# Editing a minibinder against an acyl-ACP thioesterase hotdog domain protein

Target sequence: MKSEIFKQRFIVPSSAIDGLNHVNNVTYLQWCLDAAEAHWISKTSEEQRQKNVWVVLNHFISYKNPSFLGEELETQTWIDNYDGVKSERHYKIIRPSDGKIIVEATTLWCFLDAETFRPTKIPEETGKLFQ

Starting minibinder, 79 residues: SKMFELSPEKITAQVDVDANPELKRLYRKMRKVSSQIMDALDGGDFNAPDAEGAVDEEHDLIMEGYRLANQFKAVVAAQ

Structure prediction before any mutation:
């Protein structure tokens, strides 16, 4: 079964640039987290999103190539697997103009009940939305 | 659709934790709790019909992680 890859494109804004004229490394991780949220929203109803929240527990990010103001980038994200209360999500950020990989990343998430903040099982129908 | 950050590496990413012994101590505690959360989530049987009670330890650890993150941020802000 093939995982769904969620893709977004954007232009590197001036707000992302540090004093060395490169995108700040923390900004790349934030773009990955934004893509994860967008993917979740694209597949779920507001009612479902009121019942549960996600906590990011851990991440790994690898910076392959720099990117610069005004370049077009594409984020790609997919859920590699989920089991019980946990989900492992993967990301790539690419530059379509030359095909270079800018970032590769992985995040580990825990699924919580929004009222109690207790870990709760990811429903099978929820997990299937991302397959 | 609020997503909460408990990764010690992300929380400390723009802070030199070695420059302040209290920040270094808090970072070490945050890493320990993060490892404990992941171990507890791996050891728990959340798919079993009686799993409800099994989440109390995990919940306590997640709340401790949140508390430590807030303490870290408060120390940074006081510098």
């Amino acid at each position: 079964m093939k995982s769904e890859i969620f893709k977004q494109r954007f232009i590197v804004p001036s707000s992302a640039i540090d004093g060395l004229n490169h995108v700040n490394n923390v900004t790349y991780l934030q773009w990955c987290l934004d893509a994860a949220e967008a993917h979740w929203i694209s597949k779920t109803s507001e009612e479902q999103r009121q019942k549960n929240v996600w906590v990011v527990l851990n991440h790994f990010i690898s910076y392959k190539n720099p990117s610069f103001l005004g370049e077009e980038l594409e984020t790609q994200t997919w859920i590699d697997n989920y089991d019980g209360v946990k989900s492992e999500r993967h990301y790539k950020i690419i530059r379509p103009s030359d095909g270079k990989i800018i970032v590769e990343a992985t995040t580990l998430w825990c699924f919580l009940d929004a009222e109690t903040f207790r870990p709760t099982k990811i429903p099978e129908e929820t997990g299937k939305l991302f397959q | 659709s609020k997503m909460f950050e408990l990764s010690p590496e992300k929380i400390t990413a723009q802070v030199d934790v070695d420059a302040n012994p209290e920040l270094k101590r808090l970072y070490r505690k945050m890493r320990k709790v993060s490892s404990q959360i992941m171990d507890a989530l791996d050891g728990g049987d959340f798919n079993a019909p009686d799993a409800e009670g099994a989440v109390d330890e995990e919940h306590d650890l997640i709340m401790e992680g949140y508390r430590l993150a807030n303490q870290f941020k408060a120390v940074v802000a006081a510098q």

The target is an acyl-ACP thioesterase N-terminal hotdog domain-containing protein. The site centres on its strand from Val53 to His59, flanked by a helix carrying Val26 and Leu29 and a loop carrying Phe117, Arg118 and Pro119. The binder lays its N-terminal segment along the strand and sets its helices around it.

All structures and outcomes here are computed, not measured, so real binding may differ.

## Design 1: p.Met63Ile

Problem: What happens when Met63, in the binder's third helix, becomes a branched isoleucine?

Solution: Predicted affinity holds steady with p.Met63Ile. Either hydrophobic side chain rests against the target's Phe117, and the start remains the best design so far.

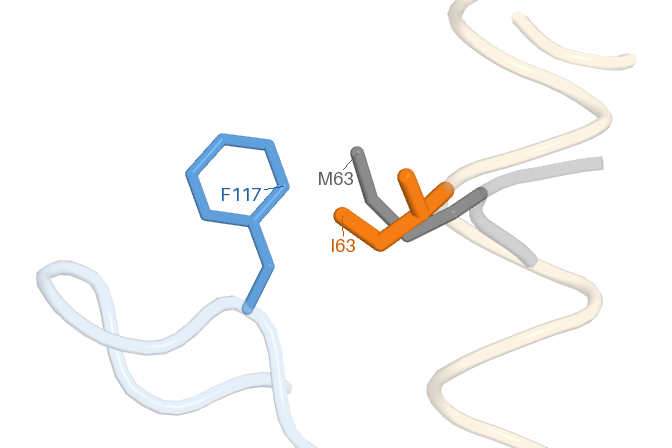
The p.Met63Ile edit beside target Phe117, with the old side chain in gray, the new in orange and the target in blue. These views use one predicted model apiece and draw its polar contacts as dashes; the text goes by what most predictions agree on, which may be fewer bonds.

## Design 2: p.Asn47Gln

Problem: Does a longer amide matter at binder loop position 47?

Solution: The p.Asn47Gln design comes out level in the prediction and is set aside. The side chain trades the target's Lys121 for Asp83 and Gly84, apparently an even exchange.

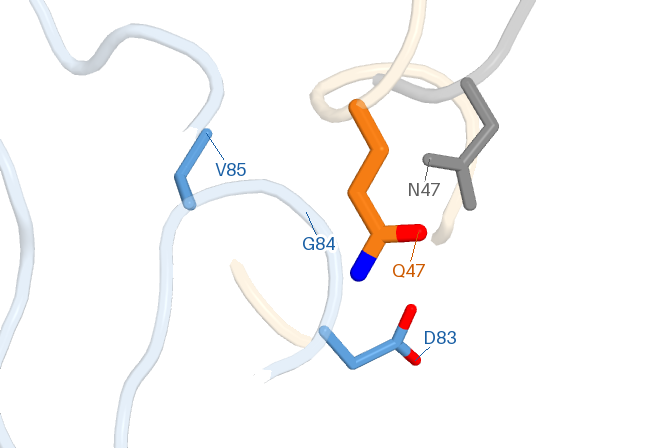
The p.Asn47Gln edit near target Asp83, Gly84 and Val85, with the old binder laid onto the new pose.

## Design 3: p.Lys10Phe

Problem: How does an aromatic ring compare with Lys10 in the binder's first helix?

Solution: The p.Lys10Phe edit is predicted to leave binding about the same. The ring keeps lysine's contact with target Leu29 and also reaches Val26, without evident benefit. Lys10 stays.

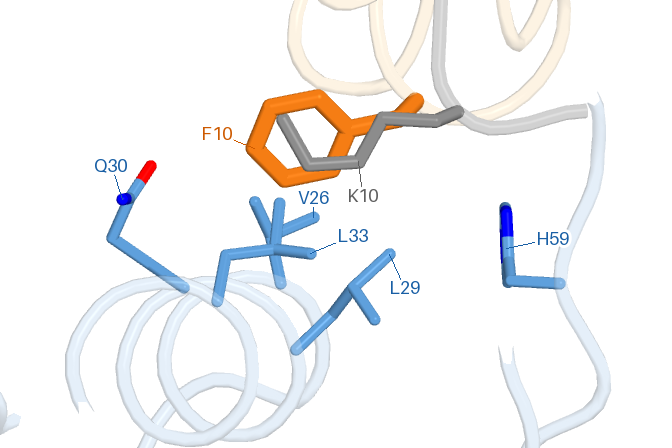
The p.Lys10Phe edit among target Val26, Leu29 and Gln30.

## Design 4: p.Phe4Thr

Problem: What if Phe4, in the binder's N-terminal segment, becomes a small, polar threonine?

Solution: The p.Phe4Thr edit is predicted to weaken binding and is dropped. Phe4 nestles among target Val53, Val55 and Phe117 while its backbone hydrogen-bonds to Trp54 and Val56. The threonine design cannot be placed reliably, perhaps because this greasy patch needs a more hydrophobic partner.

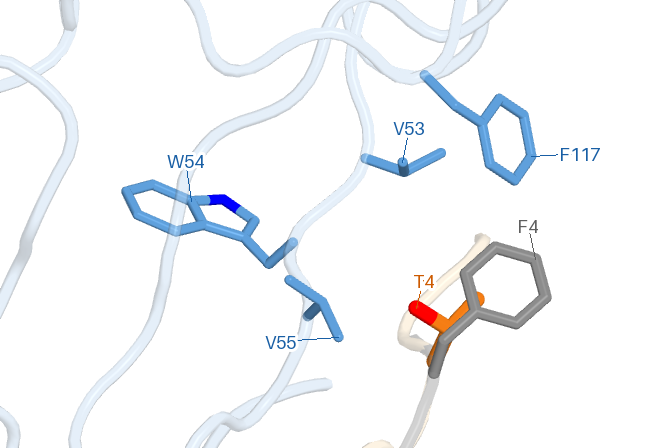
The p.Phe4Thr edit with target Val53, Val55 and Phe117.

## Design 5: p.Phe4Ile

Problem: How does isoleucine fare at the same position?

Solution: With p.Phe4Ile, predicted affinity rises, giving a new best design so far. Ile4 retains the backbone hydrogen bonds and touches target Val53 and Phe117, though not Val55 here. Isoleucine branches like threonine, so its hydrophobicity plausibly separates the two. The contacts don't explain its advantage over phenylalanine.

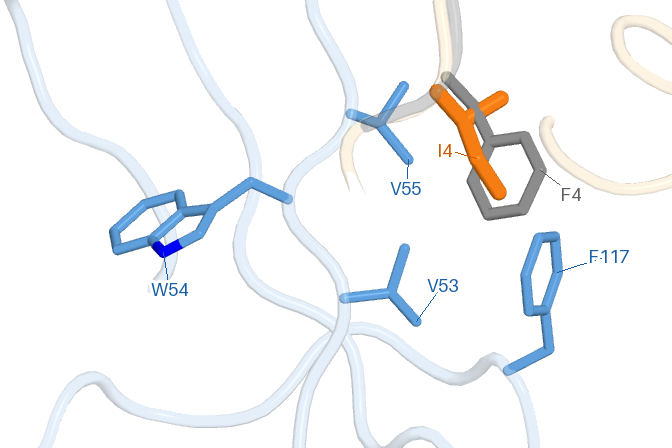
The p.Phe4Ile edit with target Val53, Val55 and Phe117.

## Design 6: p.Glu5Ser

Problem: What follows from shortening the binder's neighbouring Glu5 to a neutral serine?

Solution: The p.Glu5Ser design is expected to be a weaker binder, so Glu5 stays. Glutamate lies against target Val56, which serine only grazes. Lost reach or lost charge could be responsible, although contacts also shift elsewhere.

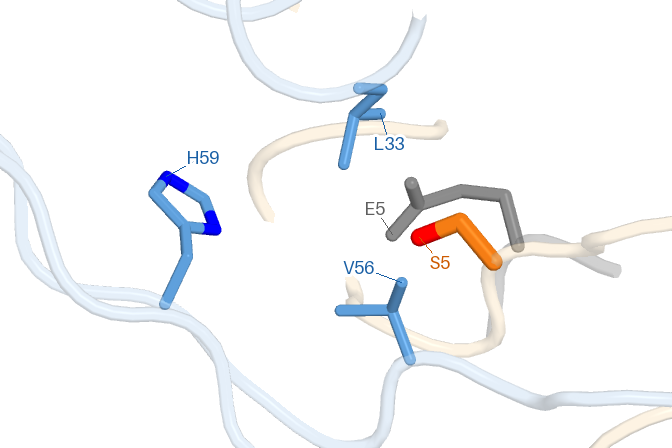
The p.Glu5Ser edit near target Leu33, Val56 and His59.

## Design 7: p.Lys2Ala

Problem: What does trimming Lys2 to alanine do near the binder's N-terminus?

Solution: Predicted binding is essentially unchanged by p.Lys2Ala, which is not kept. Contact with target Val53 disappears, but the backbone hydrogen bond to Trp54, which needs no long side chain, survives.

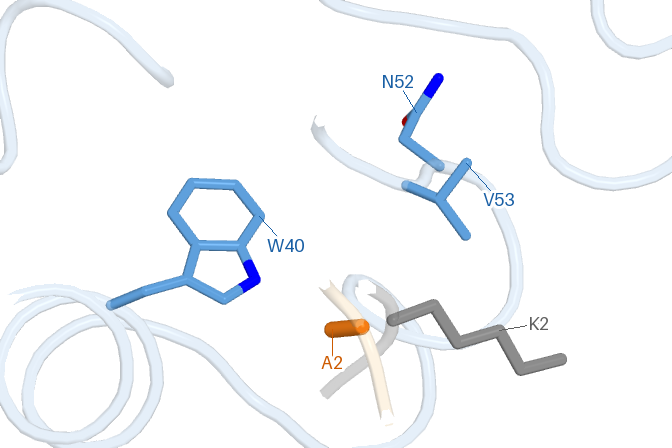
The p.Lys2Ala edit beside target Trp40, Asn52 and Val53.

## Design 8: p.Glu5Lys

Problem: What if the charge at binder position 5 is reversed?

Solution: Predicted affinity falls sharply with p.Glu5Lys, and the edit is discarded. Where glutamate leans on target Val56, lysine yields no dependable model of the complex. Since lysine has ample length, its positive charge is the likelier cause.

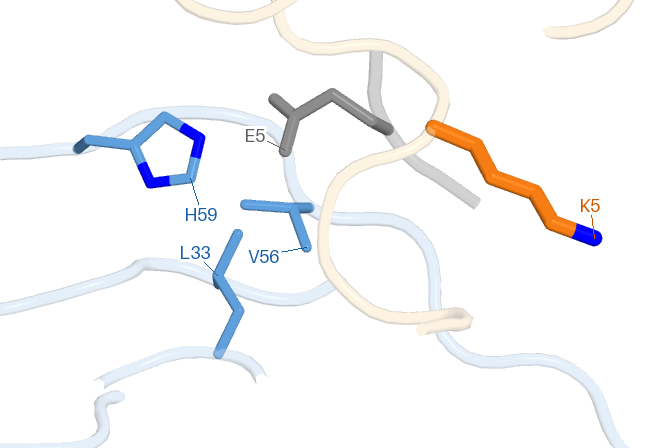
The p.Glu5Lys edit laid onto the earlier design's pose, near target Leu33, Val56 and His59.

## Design 9: p.Gln14Met

Problem: Does swapping the binder's loop residue Gln14 for nonpolar methionine make a difference?

Solution: The p.Gln14Met design is expected to bind about as well as the best design so far. Both side chains, similar in length, meet target Val26. Gln14 is retained.

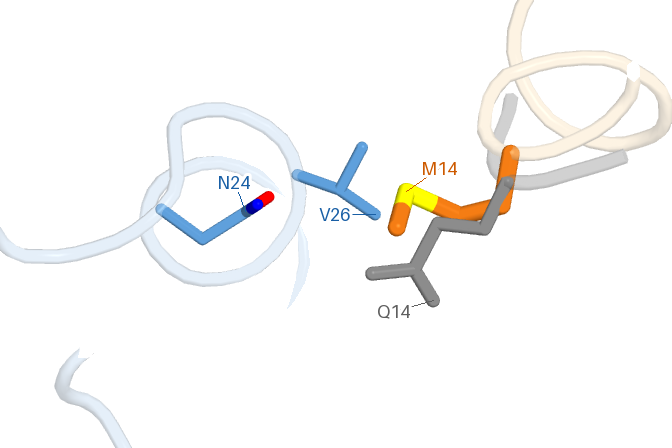
The p.Gln14Met edit beside target Asn24 and Val26.

## Design 10: p.Asp42Gln

Problem: How does neutral glutamine compare with Asp42 in the binder's second helix?

Solution: The prediction shows no real change for p.Asp42Gln, and Asp42 stays. A salt bridge to target Lys86 dwindles to a glancing contact, suggesting that this charge pair contributes little.

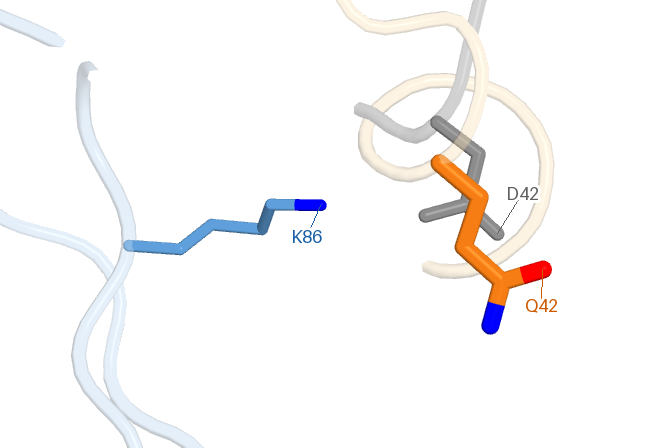
The p.Asp42Gln edit next to target Lys86.

## Design 11: p.Lys10Gln

Problem: What does glutamine do in place of the binder's Lys10?

Solution: The p.Lys10Gln design comes out behind in the prediction and is dropped. In the best design so far, Lys10 touches target Val26 and Leu29 and hydrogen-bonds to Gln30; glutamine keeps only Leu29. Because phenylalanine is tolerated in the starting design, reach and nonpolar surface may matter more than charge.

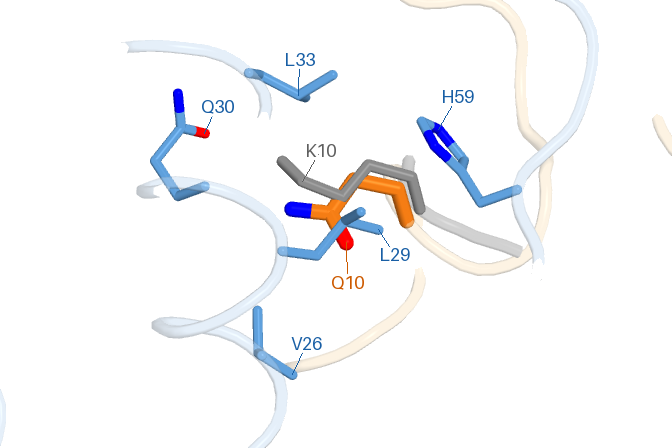
The p.Lys10Gln edit among target Val26, Leu29 and Gln30.

## Design 12: p.Glu5His

Problem: How does a histidine ring fare at binder position 5?

Solution: Binding is predicted to weaken with p.Glu5His, so glutamate remains. Histidine contacts target Leu33 instead of Val56. Serine, lysine and histidine all lack a negative charge, which points to a preference for an acidic residue.

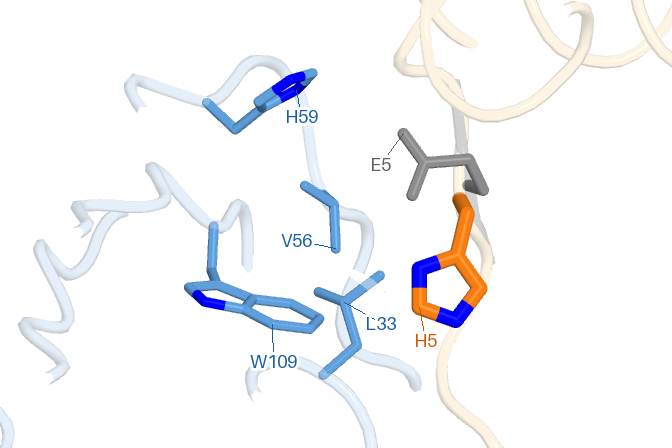
The p.Glu5His edit near target Leu33, Val56, His59 and Trp109.

## Design 13: p.Ser7Asp

Problem: What happens when Ser7, just before the binder's first helix, becomes aspartate?

Solution: The p.Ser7Asp edit is predicted to strengthen binding and is carried forward. Serine only skims the target strand in the preceding best design. Aspartate settles against Leu57, Asn58 and His59, hydrogen-bonding to both the backbone and side chain of His59. Carboxylates are good hydrogen-bond acceptors, which probably explains the gain.

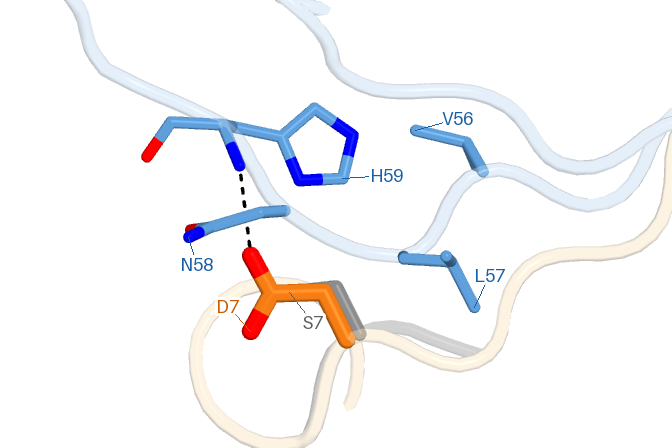
The p.Ser7Asp edit along target Val56, Leu57, Asn58 and His59.

## Design 14: p.Tyr66Ile

Problem: What comes of replacing Tyr66, in the binder's third helix, with isoleucine?

Solution: The p.Tyr66Ile design comes out ahead in the prediction and becomes the best design so far. Both residues touch target Phe117, so the contacts offer no clear explanation. A compact aliphatic group may simply fit the ring better.

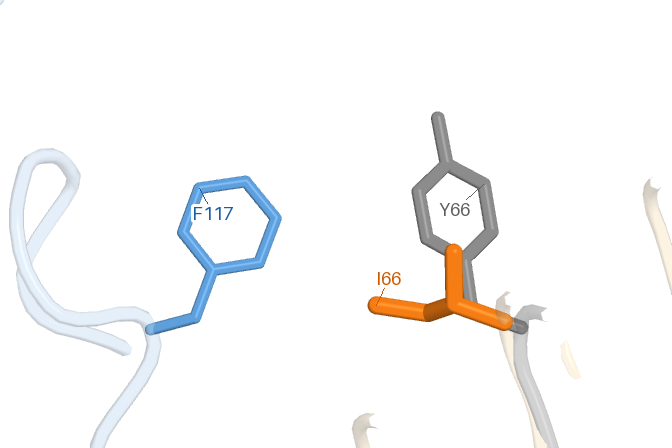
The p.Tyr66Ile edit beside target Phe117.

## Design 15: p.Leu6Lys

Problem: How does lysine compare with Leu6 in the binder's N-terminal segment?

Solution: The p.Leu6Lys design is expected to be a much weaker binder and is rejected. Leu6 covers target Val55 and pairs with the backbone of Val56. Lysine still reaches both and adds Leu57, but binder Ile4 and Glu5 lose their packing against target Val53 and Val56. A charge on this hydrophobic stretch is probably costly, whatever contacts it makes.

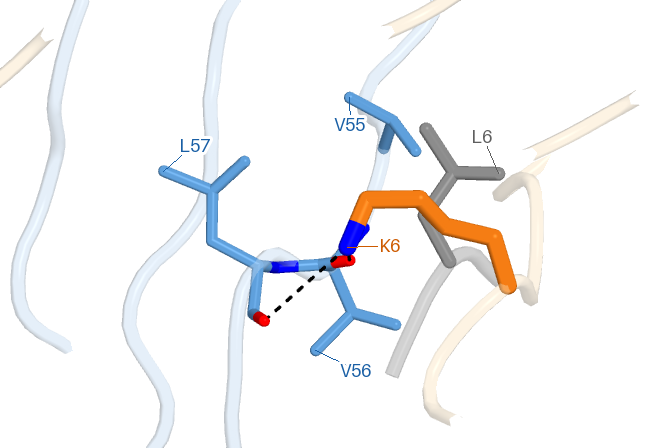
The p.Leu6Lys edit along target Val55, Val56 and Leu57.

## Design 16: p.Glu58Leu

Problem: What if Glu58, in the binder's third helix, becomes leucine?

Solution: Predicted affinity rises substantially with p.Glu58Leu, which joins the best design so far. Glutamate hardly reaches target Pro119, whereas leucine sits against it, and binder Val55 gains contact with target Arg118 and Pro119. Matching proline's nonpolar ring seems to outweigh losses elsewhere, including the salt bridge from binder Asp42 to target Lys86.

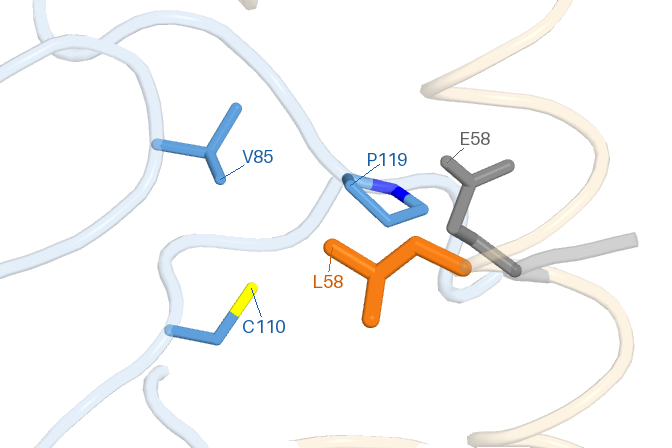
The p.Glu58Leu edit among target Val85, Cys110 and Pro119.

## Design 17: p.Ser1Gln

Problem: Does lengthening the binder's first residue to glutamine matter?

Solution: Predicted affinity scarcely moves with p.Ser1Gln, so Ser1 stays. Serine brushes target Glu37 and Arg49, while glutamine lies against Arg49 and Gln50 and hydrogen-bonds to the Arg49 backbone. Contacts at a potentially mobile chain end may be worth little.

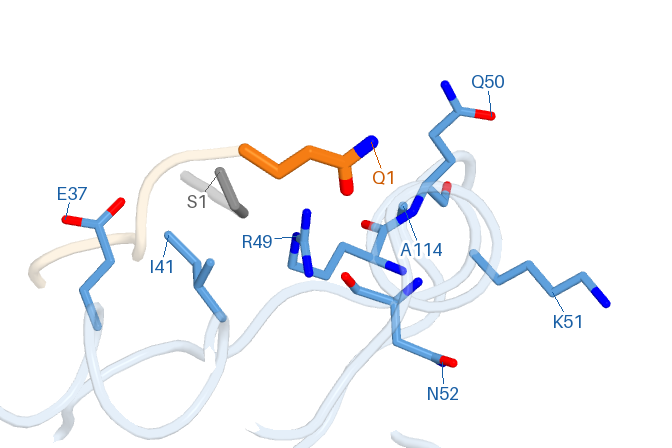
The p.Ser1Gln edit near target Glu37, Arg49 and Gln50.

## Design 18: p.Glu52Gly

Problem: What does removing the side chain of Glu52 do in the binder's third helix?

Solution: The p.Glu52Gly design roughly ties in the prediction and is not adopted. Both residues make only marginal contact with target Arg118, so there seems little to lose.

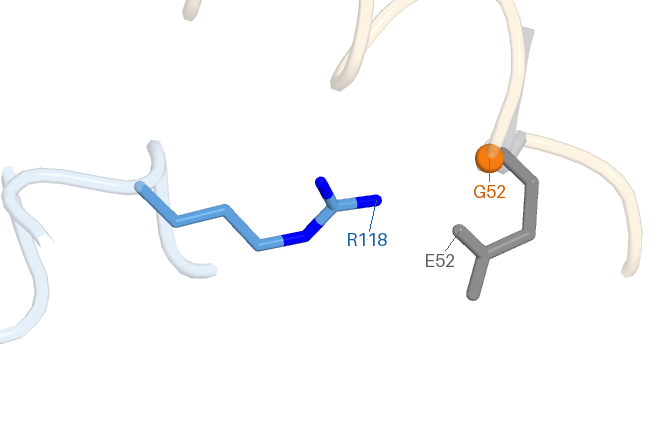
The p.Glu52Gly edit next to target Arg118.

## The resulting design

The best design overall combines p.Phe4Ile, p.Ser7Asp, p.Glu58Leu and p.Tyr66Ile, and is expected to be a far stronger binder than the start.

Its sequence: SKMIELDPEKITAQVDVDANPELKRLYRKMRKVSSQIMDALDGGDFNAPDAEGAVDELHDLIMEGIRLANQFKAVVAAQ

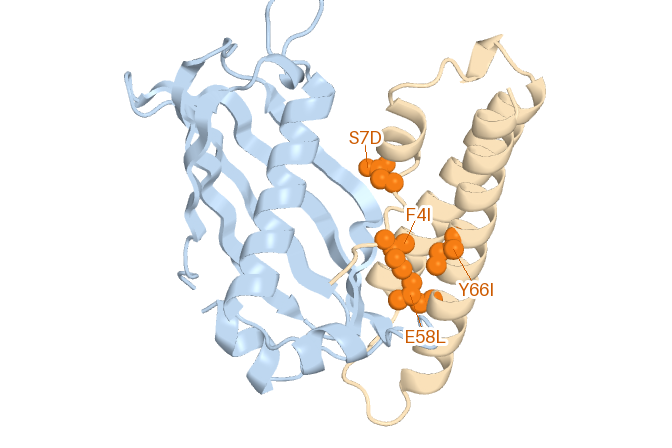
The whole final complex, with the target in pale blue, the binder in pale orange and side chains that differ from the start as orange spheres.

## What this target wants from a binder

The predictions favor an N-terminal segment that pairs with the backbone of target Trp54 and Val56 and covers the neighbouring valines with hydrophobic side chains, here binder Ile4 and Leu6. They also favor acidic residues at binder positions 5 and 7, both of which hydrogen-bond to target His59 in the final model. Binder position 10 appears to need a side chain that spans target Val26 and Leu29.

On the third helix, the preference is for aliphatic residues: Leu58 against target Pro119, the largest predicted gain, and Ile66 against target Phe117. Binder positions 1, 2, 14, 42, 47, 52 and 63 are indifferent to the one edit tried at each.

The predictions argue against threonine at binder position 4, serine or histidine at 5, glutamine at 10 and, most strongly, lysine at 5 or 6.